# Mutations in a minibinder against an anti-sigma factor antagonist

Target, anti-sigma factor antagonist: MDLSVSSTEQGAVTVVHVAGEIDVYTAPLLREVLDKQVAAGRTSLVVDLEKVTFMDSTGLGVLVGRLKLVRGQNGALRIVSAQERILKVFKITGLDKVFHIYPTVDEAVEASDSNSV

Starting binder: GLVASIRINGIEFRVPAEEAAESFLDYLEAAEEAEDEELKKIYGKAAAFLPLAVEFKEEGEEDMEELLEELLEALFGEDEGLEVESVELYDEQ

Predicted structure:
């Protein structure tokens, strides 16, 4: 099971690009990358799930936990996905009411720029 | 091992830590298959809450009680037909 996680800076926003499968074996990598961004003071985050092919509860747990972390530091964590299967997971679980979800990275970054002060 | 349980509208759900990923998928499937809209909501929210509660506890999140309370409010706070009657995390042999 493979997961690739990388980050790029777009102004004040850090975009974390995730590709592959997020499960109990790979979720620690995602958590580590997000925690490193926050530790470096980068708390305006966009998590790009466009290339994620599978996500279970361990992935959702990382996202929820890191959302709480950045909110405690006056930051934000936004989600990018246009995949019906991933969006269905958020909708069925009700987590679409918890996260701001955008169809593209550009839209998530644009929303962050207008709200990040 | 660690077990999380929740009681919603008189229905009790439980997830042992070692079954968290499987339970997540099972509850999602149950939510998709349910014809009753109230039951769909109950299964969907159980699918989110219980495995996350177990995983937060196992990860040693410092403010786990606060995190779980915020998650409960986010998932259940606006659904007036759903009543969370109890939430427990306990160790079971």
């Amino acid at each position: 099971m493979d997961l690739s996680v990388s980050s790029t800076e777009q102004g004040a926003v850090t975009v974390v690009h995730v590709a592959g499968e997020i499960d109990v074996y790979t979720a620690p990598l995602l958590r580590e990358v997000l925690d490193k961004q926050v530790a470096a003071g980068r708390t305006s985050l966009v998590v790009d799930l466009e290339k994620v092919t599978f996500m279970d509860s361990t992935g959702l747990g990382v996202l929820v936990g890191r959302l709480k972390l950045v909110r405690g530091q006056n930051g934000a964590l936004r989600i990018v996905s246009a995949q019906e299967r991933i969006l269905k997971v958020f909708k069925i679980t009700g987590l679409d009411k918890v996260f701001h979800i955008y169809p593209t990275v550009d839209e998530a970054v644009e929303a962050s720029d207008s709200n990040s002060v | 091992g660690l077990v999380a349980s929740i009681r919603i509208n008189g229905i009790e759900f439980r997830v042992p830590a070692e079954e968290a990923a499987e339970s997540f998928l099972d509850y999602l499937e149950a939510a998709e298959e349910a014809e009753d809209e109230e039951l769909k909501k109950i299964y969907g929210k159980a699918a989110a809450f219980l495995p996350l509660a177990v995983e937060f506890k196992e990860e040693g999140e410092e403010d786990m009680e606060e995190l779980l309370e915020e998650l409960l409010e986010a998932l259940f706070g606006e659904d007036e037909g759903l009543e969370v009657e109890s939430v427990e995390l306990y160790d079971e042999q």

All structures and binding effects described here are computed predictions, not measurements.

## F24→K

Each design is made from and compared with the parent, the best binder so far. The first mutation replaces binder F24, which lies in helix 1 against target D56, S57 and L60. F24→K is likely a setback for binding, and the parent is kept. The mutant cannot be placed reliably on the target. A flexible, charged lysine is probably a poor substitute for a nonpolar ring beside target L60.

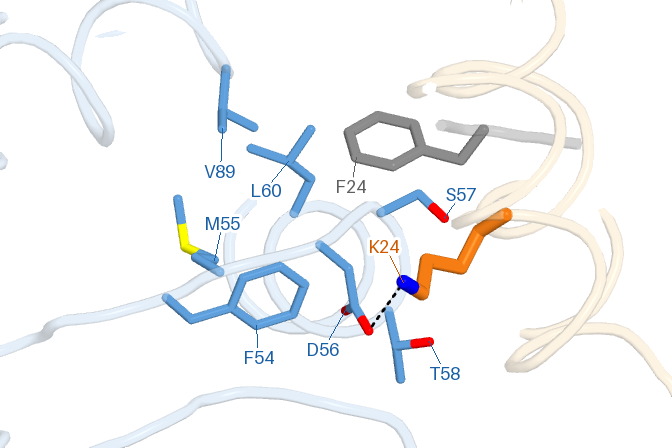
F24→K near target D56, S57 and L60, with the old side chain gray, the new one orange and target residues blue. Each close-up shows one of several predicted models, with close polar atoms joined by dashes; some don't hold up in repeat predictions, and the text doesn't count them.

## L28→R and D63→N

Binder L28, in helix 1, rests on target I92, while binder loop residue D63 only grazes target K68. For L28→R with D63→N, the predicted consequence is weaker binding, and neither is retained. No dependable bound structure emerges. Placing a charge against hydrophobic target I92 is a plausible cause, although the two mutations are not tested separately.

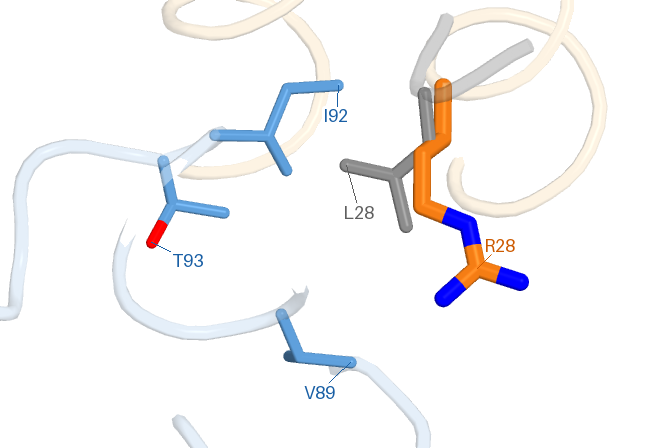
L28→R with target V89, I92 and T93.

## A21→N and E61→M

Binder A21, in helix 1, has marginal contact with target D56 and S57, and binder loop residue E61 forms a salt bridge with target R66. The double mutant is classified as strongly affinity-enhancing in the prediction and becomes the parent.

N21 hydrogen-bonds to target D56 and S57 and packs against the former. M61 gives up the salt bridge to lie on target G65, while binder E32 stops packing on target K88. The amide appears to reach polar partners that alanine cannot engage, and methionine may cover the helix surface left open by glycine. Either or both could account for the gain.

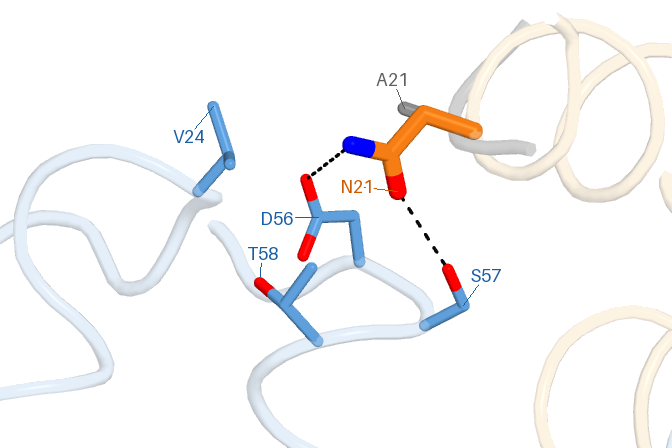
A21→N with target D56, S57 and T58.

## K45→Y

Binder K45, in helix 2, holds its positive charge near that of target K97. The K45→Y variant is expected to gain affinity and is carried forward. Y45 packs against target T93 and G94 and hydrogen-bonds to target K97; binder L67 also gains contact with target V64. The benefit probably comes from relieving charge repulsion while laying a ring on the target surface.

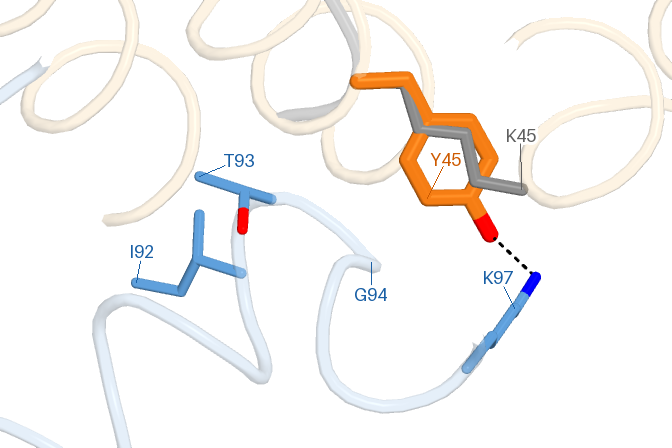
K45→Y with target T93, G94 and K97.

## L67→N

Binder L67, in helix 3, sits against target V64 and K68. L67→N is likely a major setback and is discarded. The model finds no reliable binding arrangement. Leucine suits the valine and the aliphatic stretch of the lysine, and a polar amide presumably cannot replace that hydrophobic packing.

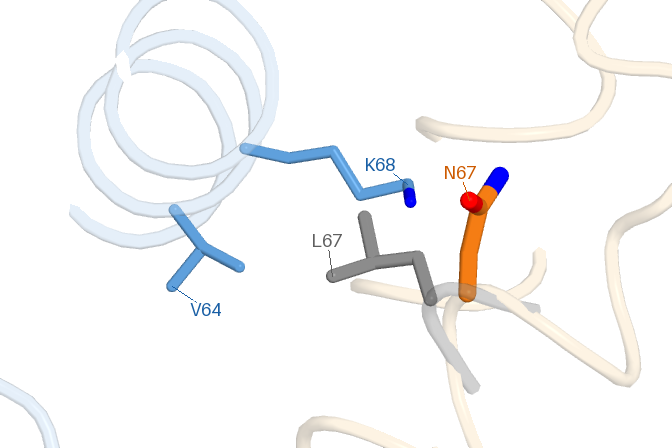
L67→N with target V64 and K68.

## F24→Y and E32→L

In binder helix 1, F24 contacts target D56, S57 and L60, while E32 pairs with the charge of target K88 and packs on target I92. The computed consequence of F24→Y with E32→L is much weaker binding, so the parent stands. The bound position is too uncertain to assign contacts. Burying a tyrosine hydroxyl and removing a salt bridge could each be costly, but their shares are unresolved.

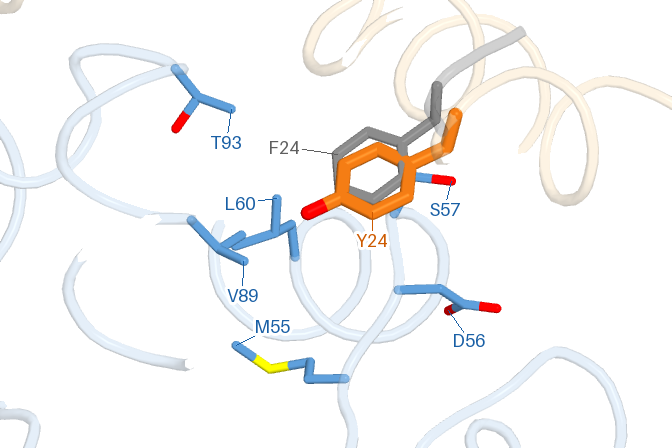
F24→Y with target D56, S57, L60 and T93.

## E32→Q

Binder E32, with its salt bridge to target K88 and contact with target I92, is now mutated alone. E32→Q is classified as affinity-reducing in the model and is dropped. Q32 still touches target I92 but forms no salt bridge, and binder E55 loses its packing on target T58. Because glutamine is nearly the size of glutamate, the result suggests that the negative charge matters.

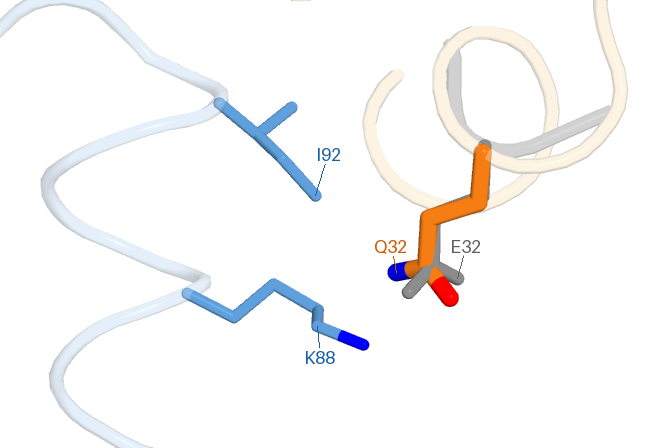
E32→Q with target K88 and I92.

## P51→V

Binder P51, in helix 2, only brushes target S57. The P51→V variant is predicted to gain affinity and becomes the parent.

V51 packs against target S57 and L60. Binder N21 adds a hydrogen bond to the backbone of target S57, and binder F24 and L28 reach target T93 and V89, respectively. In exchange, binder Y45 and L52 lose their packing on target G94 and L60, respectively, and binder E55 loses its hydrogen bond to target S57. Valine may fill the site better, and by restoring the backbone NH that proline lacks it may also regularize the helix.

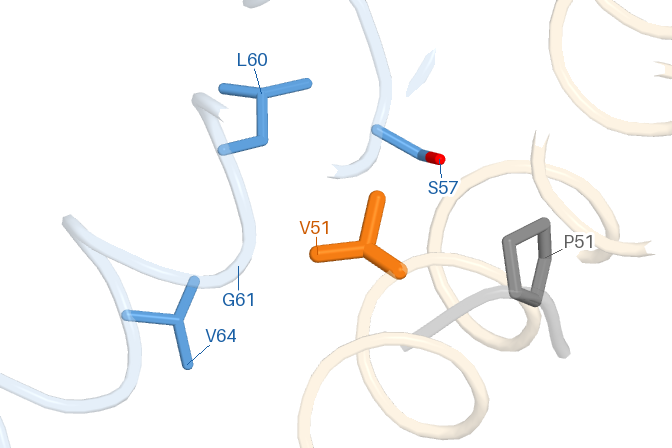
P51→V with target S57, L60, G61 and V64.

## L67→N in the V51 background

In this parent, binder L67 still lies against target V64 and K68. L67→N is likely a large setback here too and is not kept. N67 makes no persistent contact with the target, and binder V54 comes away from target S57 and T58. The leucine may therefore help seat the binder beyond its own patch.

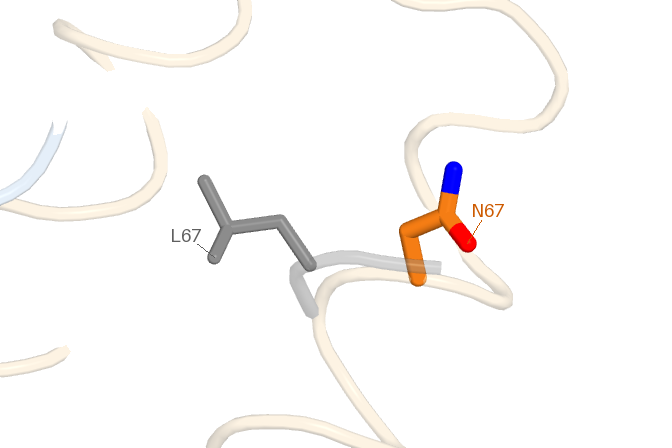
L67→N with the parent overlaid on the new pose and no target residue near enough to draw.

## E62→P

Binder E62 lies in a loop and has no lasting contact with the target. With E62→P, binding is predicted to worsen, and the parent is retained.

P62 also stays off the target. Binder N21 loses its hydrogen bond to target D56, and binder F24 and L28 lose packing on target D56 and V89, respectively. Binder A31, Y45 and E55 gain contacts with target I92, G94 and S57, in that order. Proline may constrain the loop and shift the helices, but these mixed changes do not clearly explain the result.

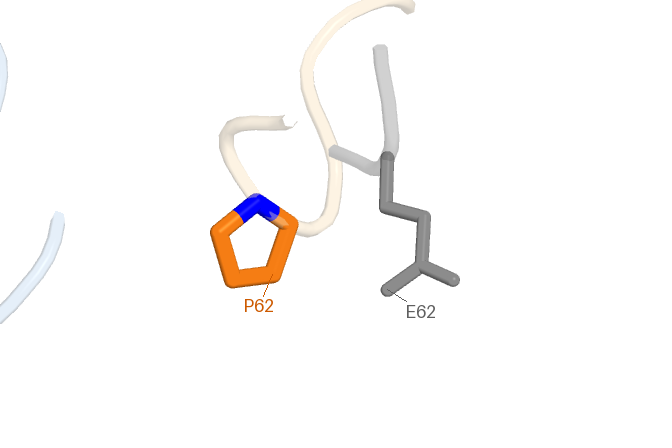
E62→P, with no target residue close enough to show.

## A20→L

Binder A20, in helix 1, does not consistently touch the target. The A20→L mutant is classified as roughly affinity-neutral in the prediction and is not adopted. L20 likewise finds no steady partner, although binder E55 gains contact with target G65. The added hydrophobic bulk apparently has little to pack against.

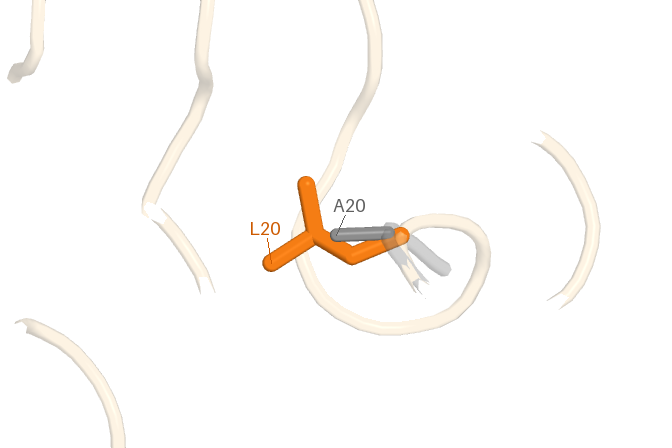
A20→L, with no target residue within drawing range.

## E78→D

Binder loop residue E78 has no regular partner on the target. The E78→D variant is expected to keep about the affinity of the parent, which stays in place. D78 also lacks a partner, while the backbone of binder L75 gains a hydrogen bond to target K97. Shortening an acidic side chain outside the interface seems to matter little.

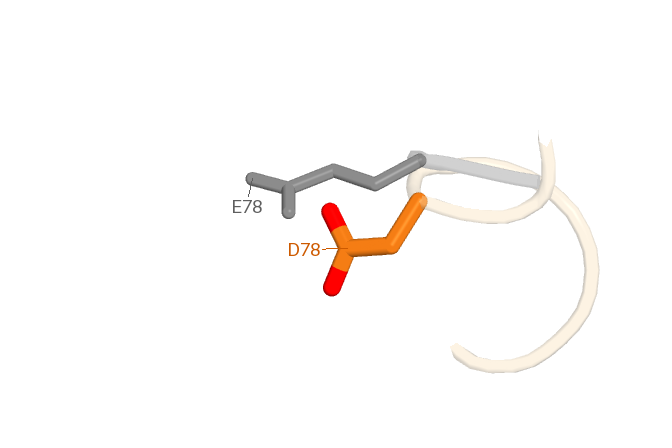
E78→D, with no target residue near enough to appear.

## Y45→H

Binder Y45 rests on target T93 and hydrogen-bonds to target K97. Y45→H is likely a wash, and tyrosine is retained.

H45 packs on target T93 and G94 without the hydrogen bond. Binder L52 and F56 gain packing, while binder L28, V51 and V54 each lose some. Both rings cover target T93 and, if histidine is neutral, both avoid the repulsion of the original lysine. These shared features probably matter more than the hydrogen bond.

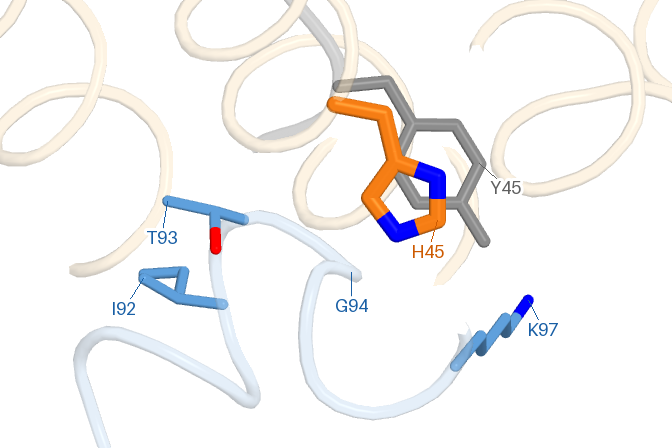
Y45→H with target T93, G94 and K97.

## E38→Q and L67→N

Binder E38, in helix 2, makes no sustained target contact, whereas binder L67 meets target V64 and K68. For E38→Q with L67→N, modelled binding worsens sharply, and both are discarded. Q38 remains off the interface and N67 only skims target K68. Binder V54 again leaves target S57 and T58, although binder E55 and L75 reach target G65 and V98, respectively. Given its effect alone, L67→N is probably enough to explain the loss.

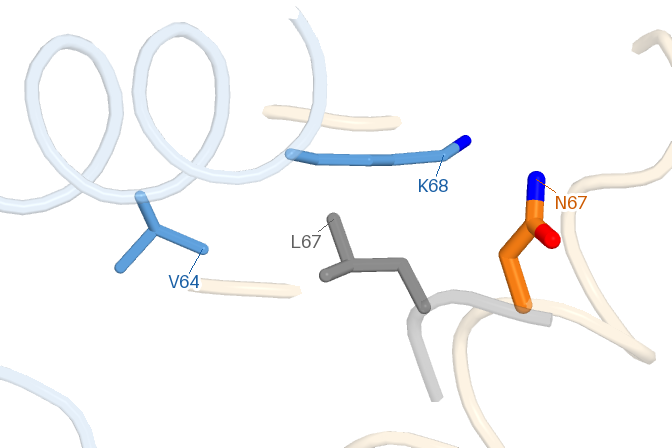
L67→N, from the design carrying E38→Q, with target V64 and K68.

## L71→F

Binder L71, in helix 3, lightly touches target L95 and V98. The L71→F mutant is classified as strongly affinity-reducing in the model and is dropped. F71 packs on target L95, but binder L67 loses contact with target V64. The larger ring may wedge helix 3 away from a more valuable contact.

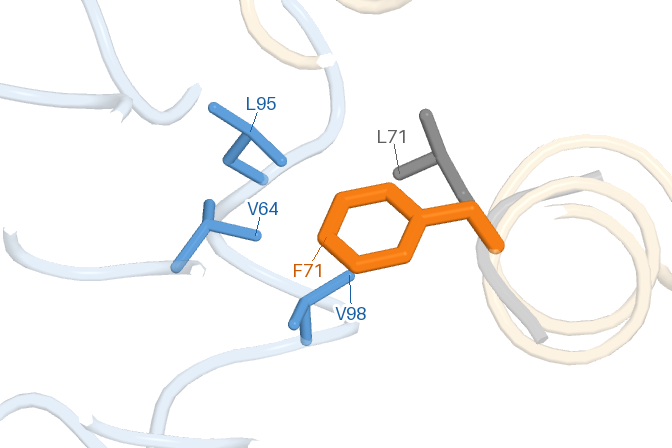
L71→F with target V64, L95 and V98.

## A20→L and L67→N

Binder A20 lacks a steady target contact, and binder L67 rests on target V64 and K68. The variant with A20→L and L67→N is predicted to lose affinity, leaving the parent unchanged. L20 just reaches target S57, N67 packs on target K68 but not V64, and binder E55 gains contact with target G65. Lost hydrophobic packing is again the likely cause. The contacts do not establish why the penalty is smaller than in the other N67 designs.

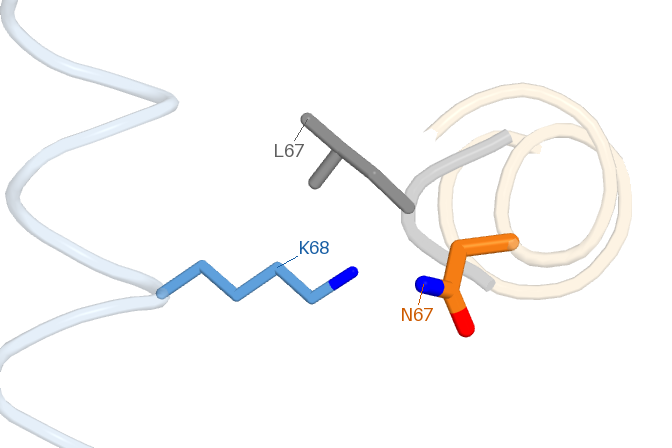
L67→N with target K68, the parent being overlaid on the new pose.

## Final design: A21→N, K45→Y, P51→V and E61→M

The best design is the one obtained with P51→V. It is predicted to bind far better than the starting binder, and its interface is modelled with confidence.

Final binder: GLVASIRINGIEFRVPAEEANESFLDYLEAAEEAEDEELKKIYGYAAAFLVLAVEFKEEGMEDMEELLEELLEALFGEDEGLEVESVELYDEQ

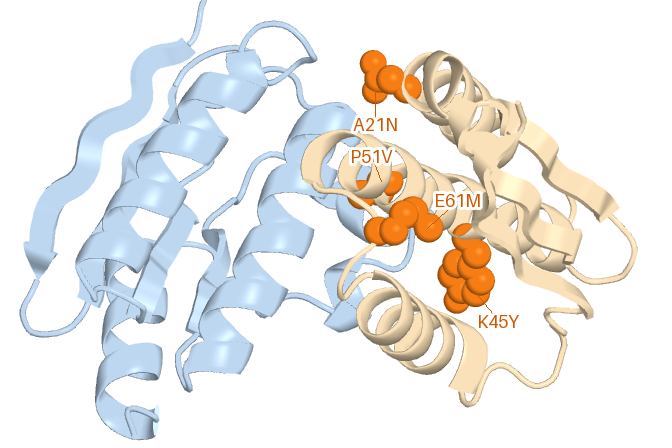
The final complex, with the target pale blue, the binder pale orange and the side chains from A21→N, K45→Y, P51→V and E61→M as orange spheres.

The predictions favor a binder that presents nonpolar side chains from three helices. Binder F24, V51 and V54 cover the region around target S57, binder L28 meets target V89 and I92, and binder A48 and L75 lie on target T93 and G94, respectively. Leucine at binder position 67, against target V64 and K68, is consistently preferred to asparagine. Binder position 45 suits an uncharged ring, either tyrosine or histidine. A hydrogen-bonding amide at binder position 21, facing target D56 and S57, and methionine at binder position 61 are favored as a pair.

Acidic side chains complement the target's basic residues. Binder E32 pairs with target K88, binder E55 and E59 with target R31 and R66, and binder E66 and E70 with target K68, although only E32 among these is tested by mutation.

On the binder, the predictions argue against lysine at 24 or 45, removal of the charge at 32, proline at 51 or 62, a polar amide at 67 and a bulky ring at 71. Arginine at 28 and tyrosine at 24 are also suspect, but appear only in double mutants.